Engineer: The target is a DnaJ domain-containing protein from Bacillota: MNDEEFRRTFGGYQGQQQGYGGYGQGSYANPLNDFKTKYKESCEVLGIPEDTNIYEVKTAYRKMAKKYHPDINKDPGATEMFQKINEAYEFLSEENINRYKQMNKN

The starting binder is a nanobody: EVQLLESGGGEVQPGGSLRLSCAASGFTISLALMSWYRQAPGKQREWVSVILIDFYALYAESVKGRFTISRDNAKNTLYLQMSSLRAEDTAVYYCAKEVLYRGGGIRKKRNYWGQGTLVTVKP

How does it sit, numbering each chain sequentially rather than by an antibody scheme?

Analyst: All structures and binding outcomes here are computed, not measured. The nanobody covers a mostly helical surface and the target's His69 to Ile72 loop. In CDR2, Leu52 rests on target Tyr61 and Ala65, while Asp54 and Tyr56 meet target Arg62. Leu33 of CDR1 and Leu100 of CDR3 share target Phe82, and framework residues Tyr37 and Trp47 lie against the loop.

Engineer: True or false: valine in place of the binder's Arg107 would boost predicted affinity.

Analyst: True, predicted affinity goes up. Arginine only grazes target Thr79 and Glu80, whereas valine packs against both and Gln83. The pose shifts, and binder Arg102 gains a salt bridge to target Glu80. A compact side chain seems to fit this helix better. This variant becomes the incumbent, the design that further mutations build on.

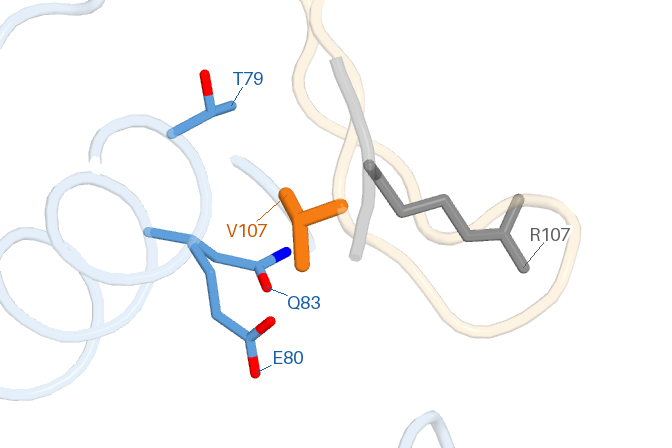
Valine (orange) in place of Arg107 (gray) beside target Thr79, Glu80 and Gln83 (blue), with the old binder overlaid on the new pose. Here and below, any dashes link polar atoms that lie close in one sampled model; the text goes by what most predictions agree on, which may be fewer bonds.

Engineer: Would aspartate in place of Tyr56, with valine in place of Leu100, be expected to bind less well than the incumbent?

Analyst: Yes, far less well in the prediction, with no reliable pose. Tyr56 had rested on target Arg62, and Leu100 on target Phe82 and Gln83. Both replacements are shorter and may lose that packing, but their effects can't be separated.

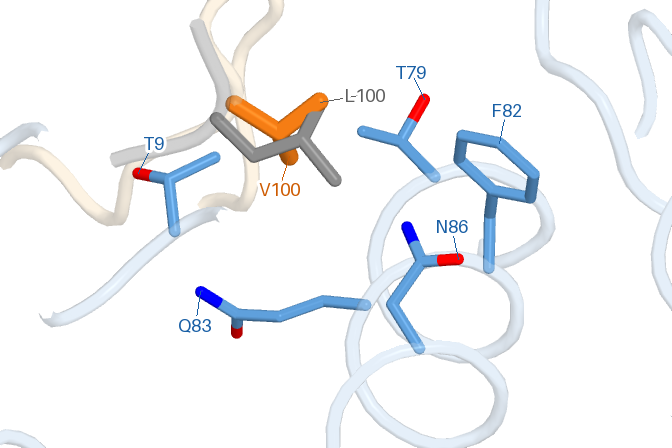
Valine in place of Leu100, overlaid on the earlier pose, near target Phe82 and Gln83.

Engineer: Is modelled binding worse or better with methionine in place of Asp54 and histidine in place of Tyr101?

Analyst: Far worse, and no dependable pose emerges. Methionine cannot keep Asp54's salt bridge to target Arg62, a plausible cost, though disturbing Tyr101's contact with target Glu5 may also matter.

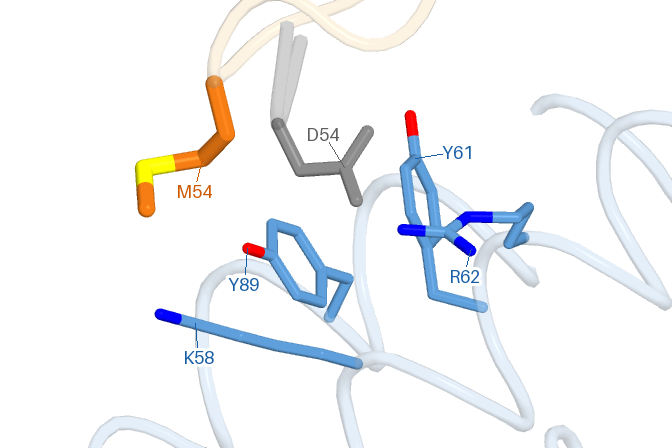
Methionine in place of Asp54, near target Tyr61, Arg62 and Tyr89.

Engineer: What do tyrosine in place of Leu33 and glycine in place of Arg102 do to the complex's predicted strength?

Analyst: They weaken it greatly, leaving the placement uncertain. Tyrosine may crowd target Phe82, where leucine sat, and glycine gives up the salt bridge to target Glu80. Either could be responsible.

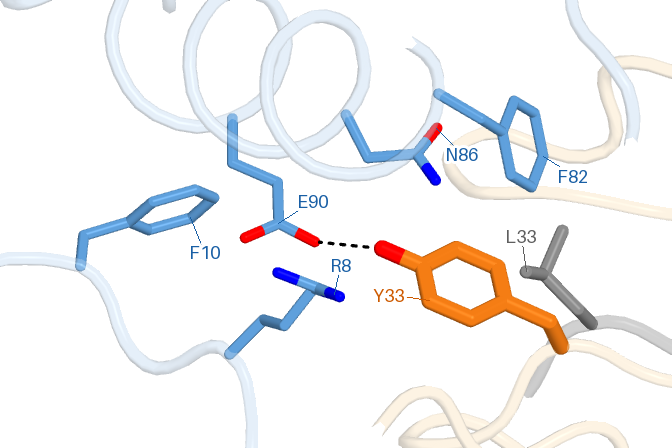
Tyrosine in place of Leu33, near target Phe82 and Asn86.

Engineer: Does tyrosine in place of Leu52 hurt computed binding?

Analyst: Yes, badly, and no convincing pose remains. Leucine nestles among target Tyr61, Ala65 and Phe82, a hydrophobic patch that probably lacks room for an aromatic ring.

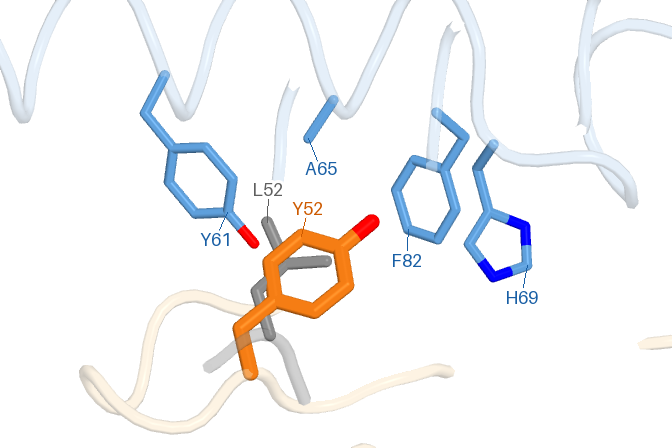
Tyrosine in place of Leu52, overlaid on the earlier pose, near target Tyr61, Ala65 and Phe82.

Engineer: Explain whether the variant with isoleucine in place of Leu100 gains or loses predicted affinity.

Analyst: It is predicted to lose affinity. Isoleucine keeps target Phe82 and Gln83 and adds Thr79, but the pose moves and a backbone hydrogen bond to target Thr9 disappears. Branching nearer the backbone may suit this spot less well.

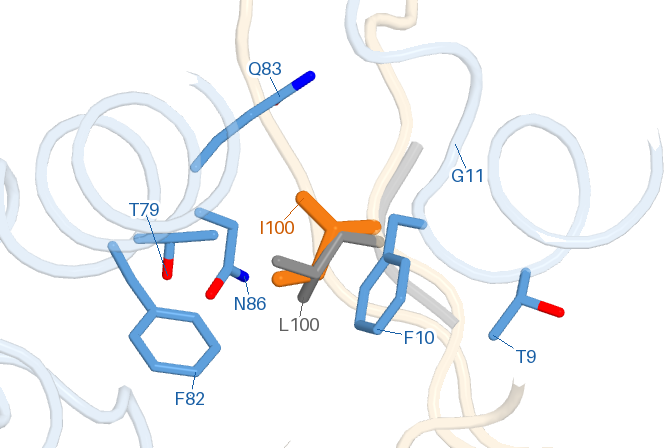
Isoleucine in place of Leu100, near target Thr9, Thr79, Phe82 and Gln83.

Engineer: True or false: isoleucine in place of Leu52, with methionine in place of Ile53, would raise modelled affinity.

Analyst: False; modelled affinity falls sharply, with no trustworthy pose. Both original residues touch target Tyr61, and Ile53 also reaches target Asn86, Tyr89 and Glu90. The replacements remain hydrophobic, so shape at one or both positions is the likely problem.

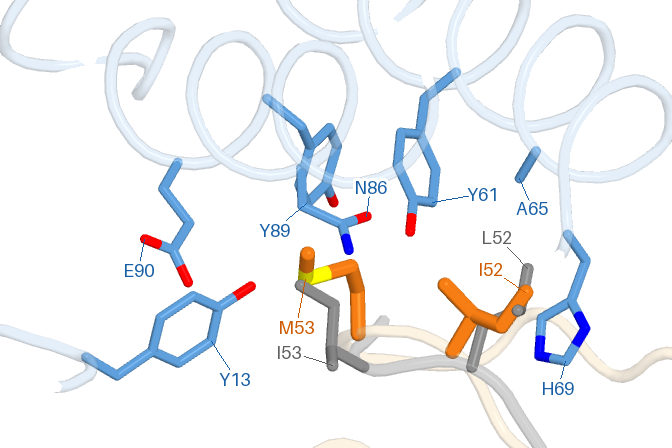
Isoleucine in place of Leu52 and methionine in place of Ile53, near target Tyr61, Ala65 and Tyr89.

Engineer: Would the variant with glutamine in place of Glu98 be predicted to bind less well?

Analyst: No, about as well. Glutamine keeps the hydrogen bond to target His69 and adds one to target Asp71, where glutamate posed a like charge. The pose shifts, and the contacts don't explain why nothing is gained. Glu98 stays.

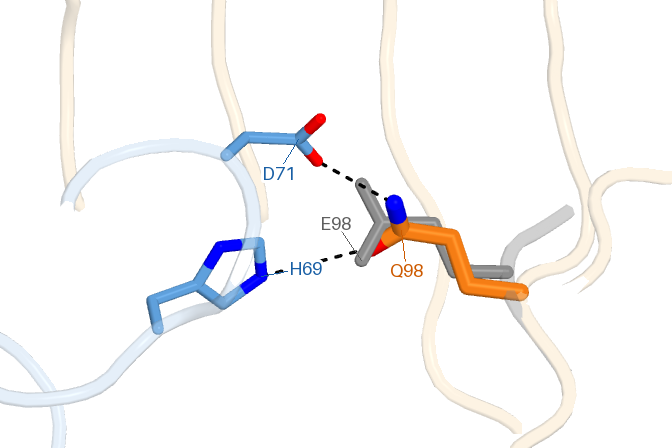
Glutamine in place of Glu98, near target His69 and Asp71.

Engineer: Is computed binding worse or better with tryptophan in place of Asp54?

Analyst: Much worse, with no credible pose. Aspartate fits against target Tyr61 and Tyr89 while pairing with target Arg62. A large neutral ring forfeits that pairing and probably crowds the site.

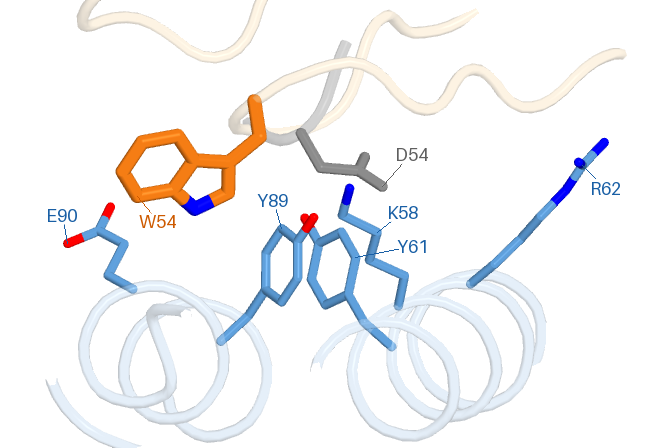
Tryptophan in place of Asp54, near target Tyr61, Arg62 and Tyr89.

Engineer: What does isoleucine in place of Arg102 do to the modelled complex?

Analyst: It weakens it. The binder shifts, and isoleucine finds no lasting contact. Arginine bridges to target Glu80 in this incumbent, so losing that bridge may be the cost.

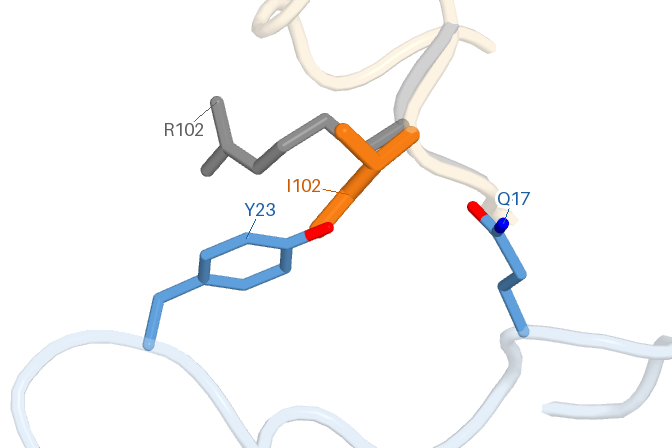
Isoleucine in place of Arg102, with target Gln17 and Tyr23 and the old binder overlaid on the new pose.

Engineer: Do lysine in place of Leu31 and leucine in place of Ile53 hurt predicted binding?

Analyst: No, they help, and this variant becomes the incumbent. In an adjusted pose, Leu53 keeps the packing on target Tyr61, Asn86, Tyr89 and Glu90 and adds a backbone hydrogen bond to Tyr61. Leu31 only brushed target Phe10, and lysine has no regular partner. That suggests position 53, but the pair alone cannot assign credit.

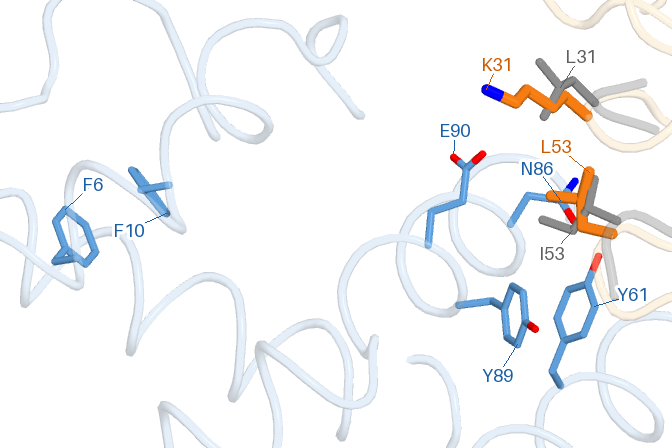
Lysine in place of Leu31 and leucine in place of Ile53, with target Phe10, Tyr61 and Tyr89.

Engineer: Explain whether valine in place of Arg102 gains or loses computed affinity.

Analyst: Neither; computed affinity is about the same. Valine makes no stable contact, but in this incumbent arginine only skims target Glu80 and Gln83, so there is apparently little to lose. Arg102 stays.

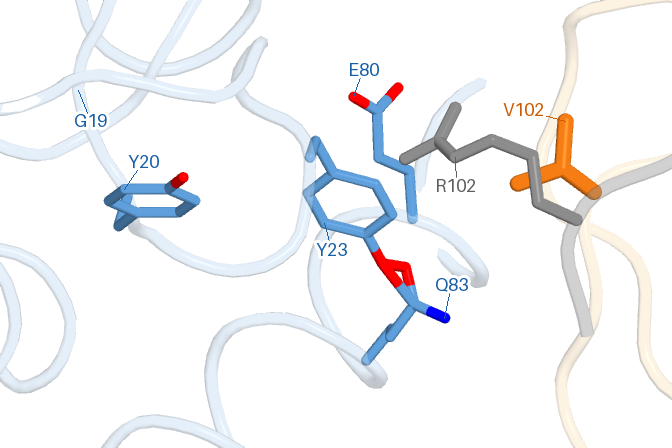
Valine in place of Arg102, with target Tyr23, Glu80 and Gln83.

Engineer: True or false: glutamate in place of Tyr56 would boost expected affinity.

Analyst: False; expected affinity goes down. Glutamate still lies against target Arg62 and adds a salt bridge, but the pose shifts and binder Asp54 loses its packing on that arginine. The two acids may compete for one partner.

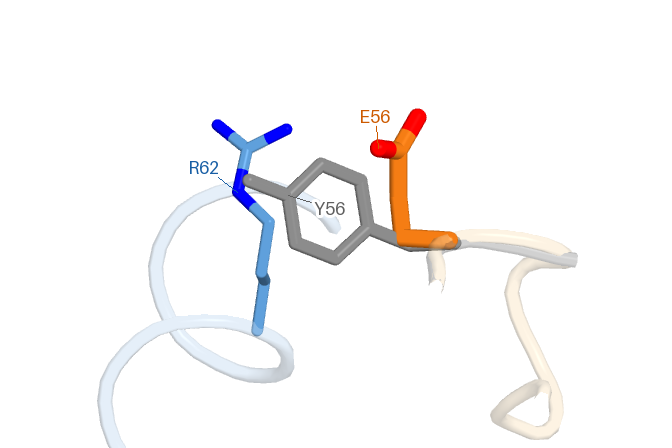
Glutamate in place of Tyr56, beside target Arg62.

Engineer: Would aspartate in place of Leu52, with glutamine in place of Leu100, be predicted to bind less well?

Analyst: Yes, far less well, and the pose is unresolved. Leu52 had covered target Tyr61 and Ala65, and Leu100 target Phe82 and Gln83. Polar groups are costly to bury on such largely nonpolar surfaces, which could apply to either mutation.

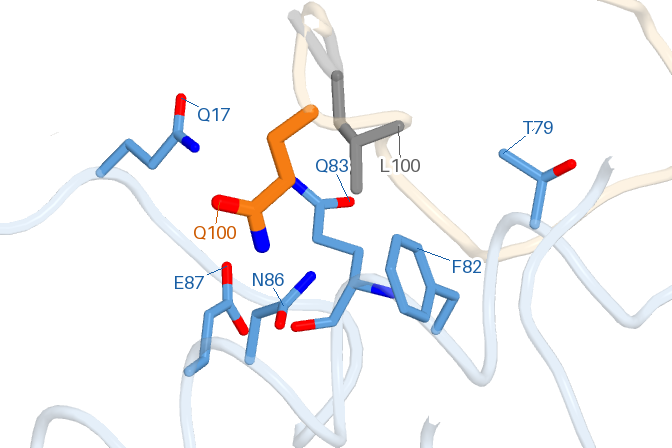
Glutamine in place of Leu100, overlaid on the earlier pose, near target Phe82 and Gln83.

Engineer: Is modelled binding worse or better with glycine in place of Phe55?

Analyst: Far better, making this the incumbent. Neither residue holds a steady target contact, so the contacts don't explain it. The pose changes, and glycine's backbone freedom may let CDR2 settle more comfortably.

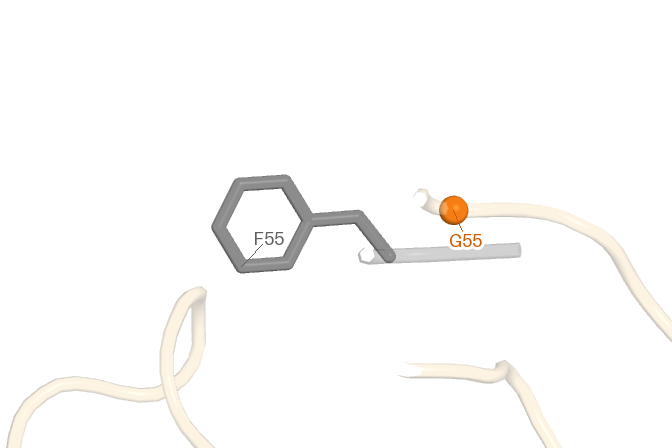
Glycine in place of Phe55, with no target residue close enough to draw.

Engineer: What does aspartate in place of Tyr56, by itself, do to the complex's predicted strength?

Analyst: It weakens it greatly. Like glutamate, aspartate bridges to target Arg62 while binder Asp54 loses its packing there. New contacts from binder Val50 to target His69 and binder Leu58 to target Ile72 don't compensate. Again, a second acid seems a poor substitute for tyrosine's ring.

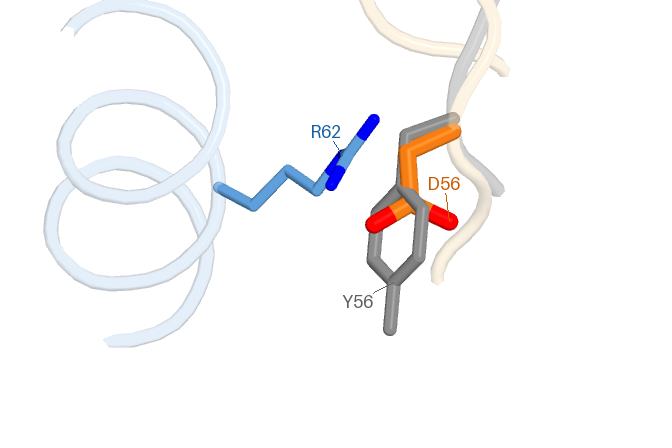
Aspartate in place of Tyr56, beside target Arg62.

Engineer: Does valine in place of Leu53 hurt computed binding?

Analyst: Yes, severely. The pose shifts, the backbone hydrogen bond goes, and valine scarcely reaches target Tyr61 and Tyr89 while losing Asn86 and Glu90. It appears too short for this site.

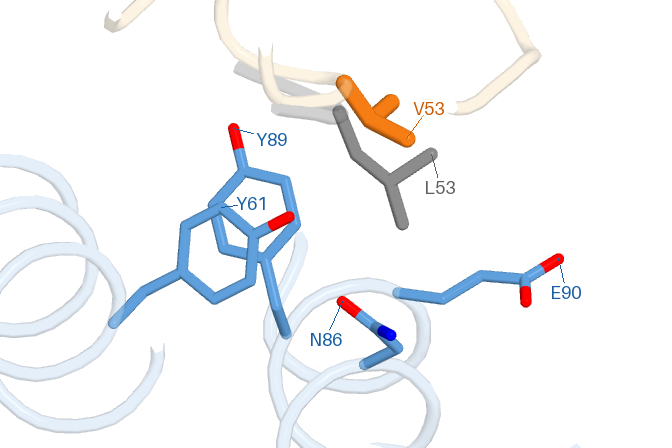
Valine in place of Leu53, near target Tyr61, Asn86, Tyr89 and Glu90.

Engineer: Explain whether the variant with tryptophan in place of Leu52 gains or loses predicted affinity.

Analyst: It loses a great deal of predicted affinity, and no well-defined pose results. Leucine sits against target Tyr61 and Ala65, and tryptophan, like tyrosine before it, is probably too bulky for that space.

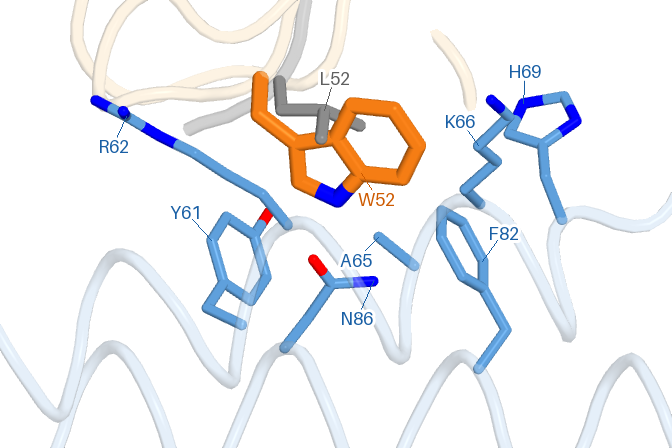
Tryptophan in place of Leu52, overlaid on the earlier pose, near target Tyr61, Ala65 and Phe82.

Engineer: True or false: isoleucine in place of Leu53 would boost modelled affinity.

Analyst: False; modelled affinity goes down. Isoleucine retains the backbone hydrogen bond and the contacts with target Asn86, Tyr89 and Glu90, but no longer packs against target Tyr61. This reversal isolates position 53 and suggests that leucine's advantage lies in its shape rather than the hydrogen bond.

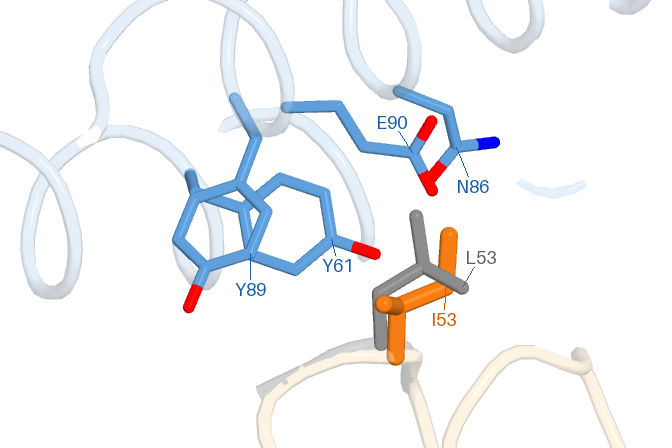
Isoleucine in place of Leu53, near target Tyr61, Asn86, Tyr89 and Glu90.

Engineer: Which design ranks best overall?

Analyst: The incumbent, with lysine in place of Leu31, leucine in place of Ile53, glycine in place of Phe55 and valine in place of Arg107. It is predicted to bind far better than the starting design, and its interface is modelled with confidence. Its sequence is: EVQLLESGGGEVQPGGSLRLSCAASGFTISKALMSWYRQAPGKQREWVSVILLDGYALYAESVKGRFTISRDNAKNTLYLQMSSLRAEDTAVYYCAKEVLYRGGGIVKKRNYWGQGTLVTVKP

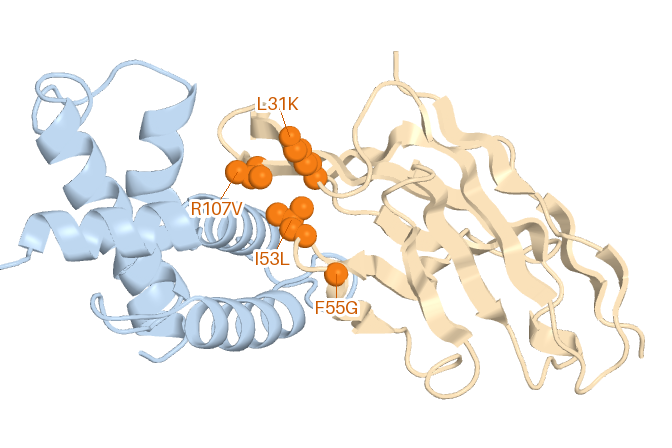
The whole final complex, with the target pale blue, the binder pale orange and the side chains that differ from the start as orange spheres.

Engineer: What does this target want from a binder?

Analyst: The predictions favor closely fitted aliphatic side chains on its helices: binder Leu52 on target Tyr61 and Ala65, binder Leu53 against target Tyr61 and Tyr89, binder Leu33 and Leu100 on target Phe82, and a compact binder Val107 beside target Thr79, Glu80 and Gln83. At target Arg62 they favor one acid, binder Asp54, with the ring of binder Tyr56 alongside and glycine between them. Binder Tyr37, Trp47, Glu98 and Lys109 hold the target's loop, though of these only position 98 is varied, and it accepts glutamine. The value of binder Arg102 seems to depend on whether the pose lets it pair with target Glu80.

The predictions argue against aromatic bulk at binder position 52, a large neutral residue at 54, a second acid at 56, and side chains that branch close to the backbone at 53 or 100. At those last two sites, even isoleucine is expected to bind less well than leucine.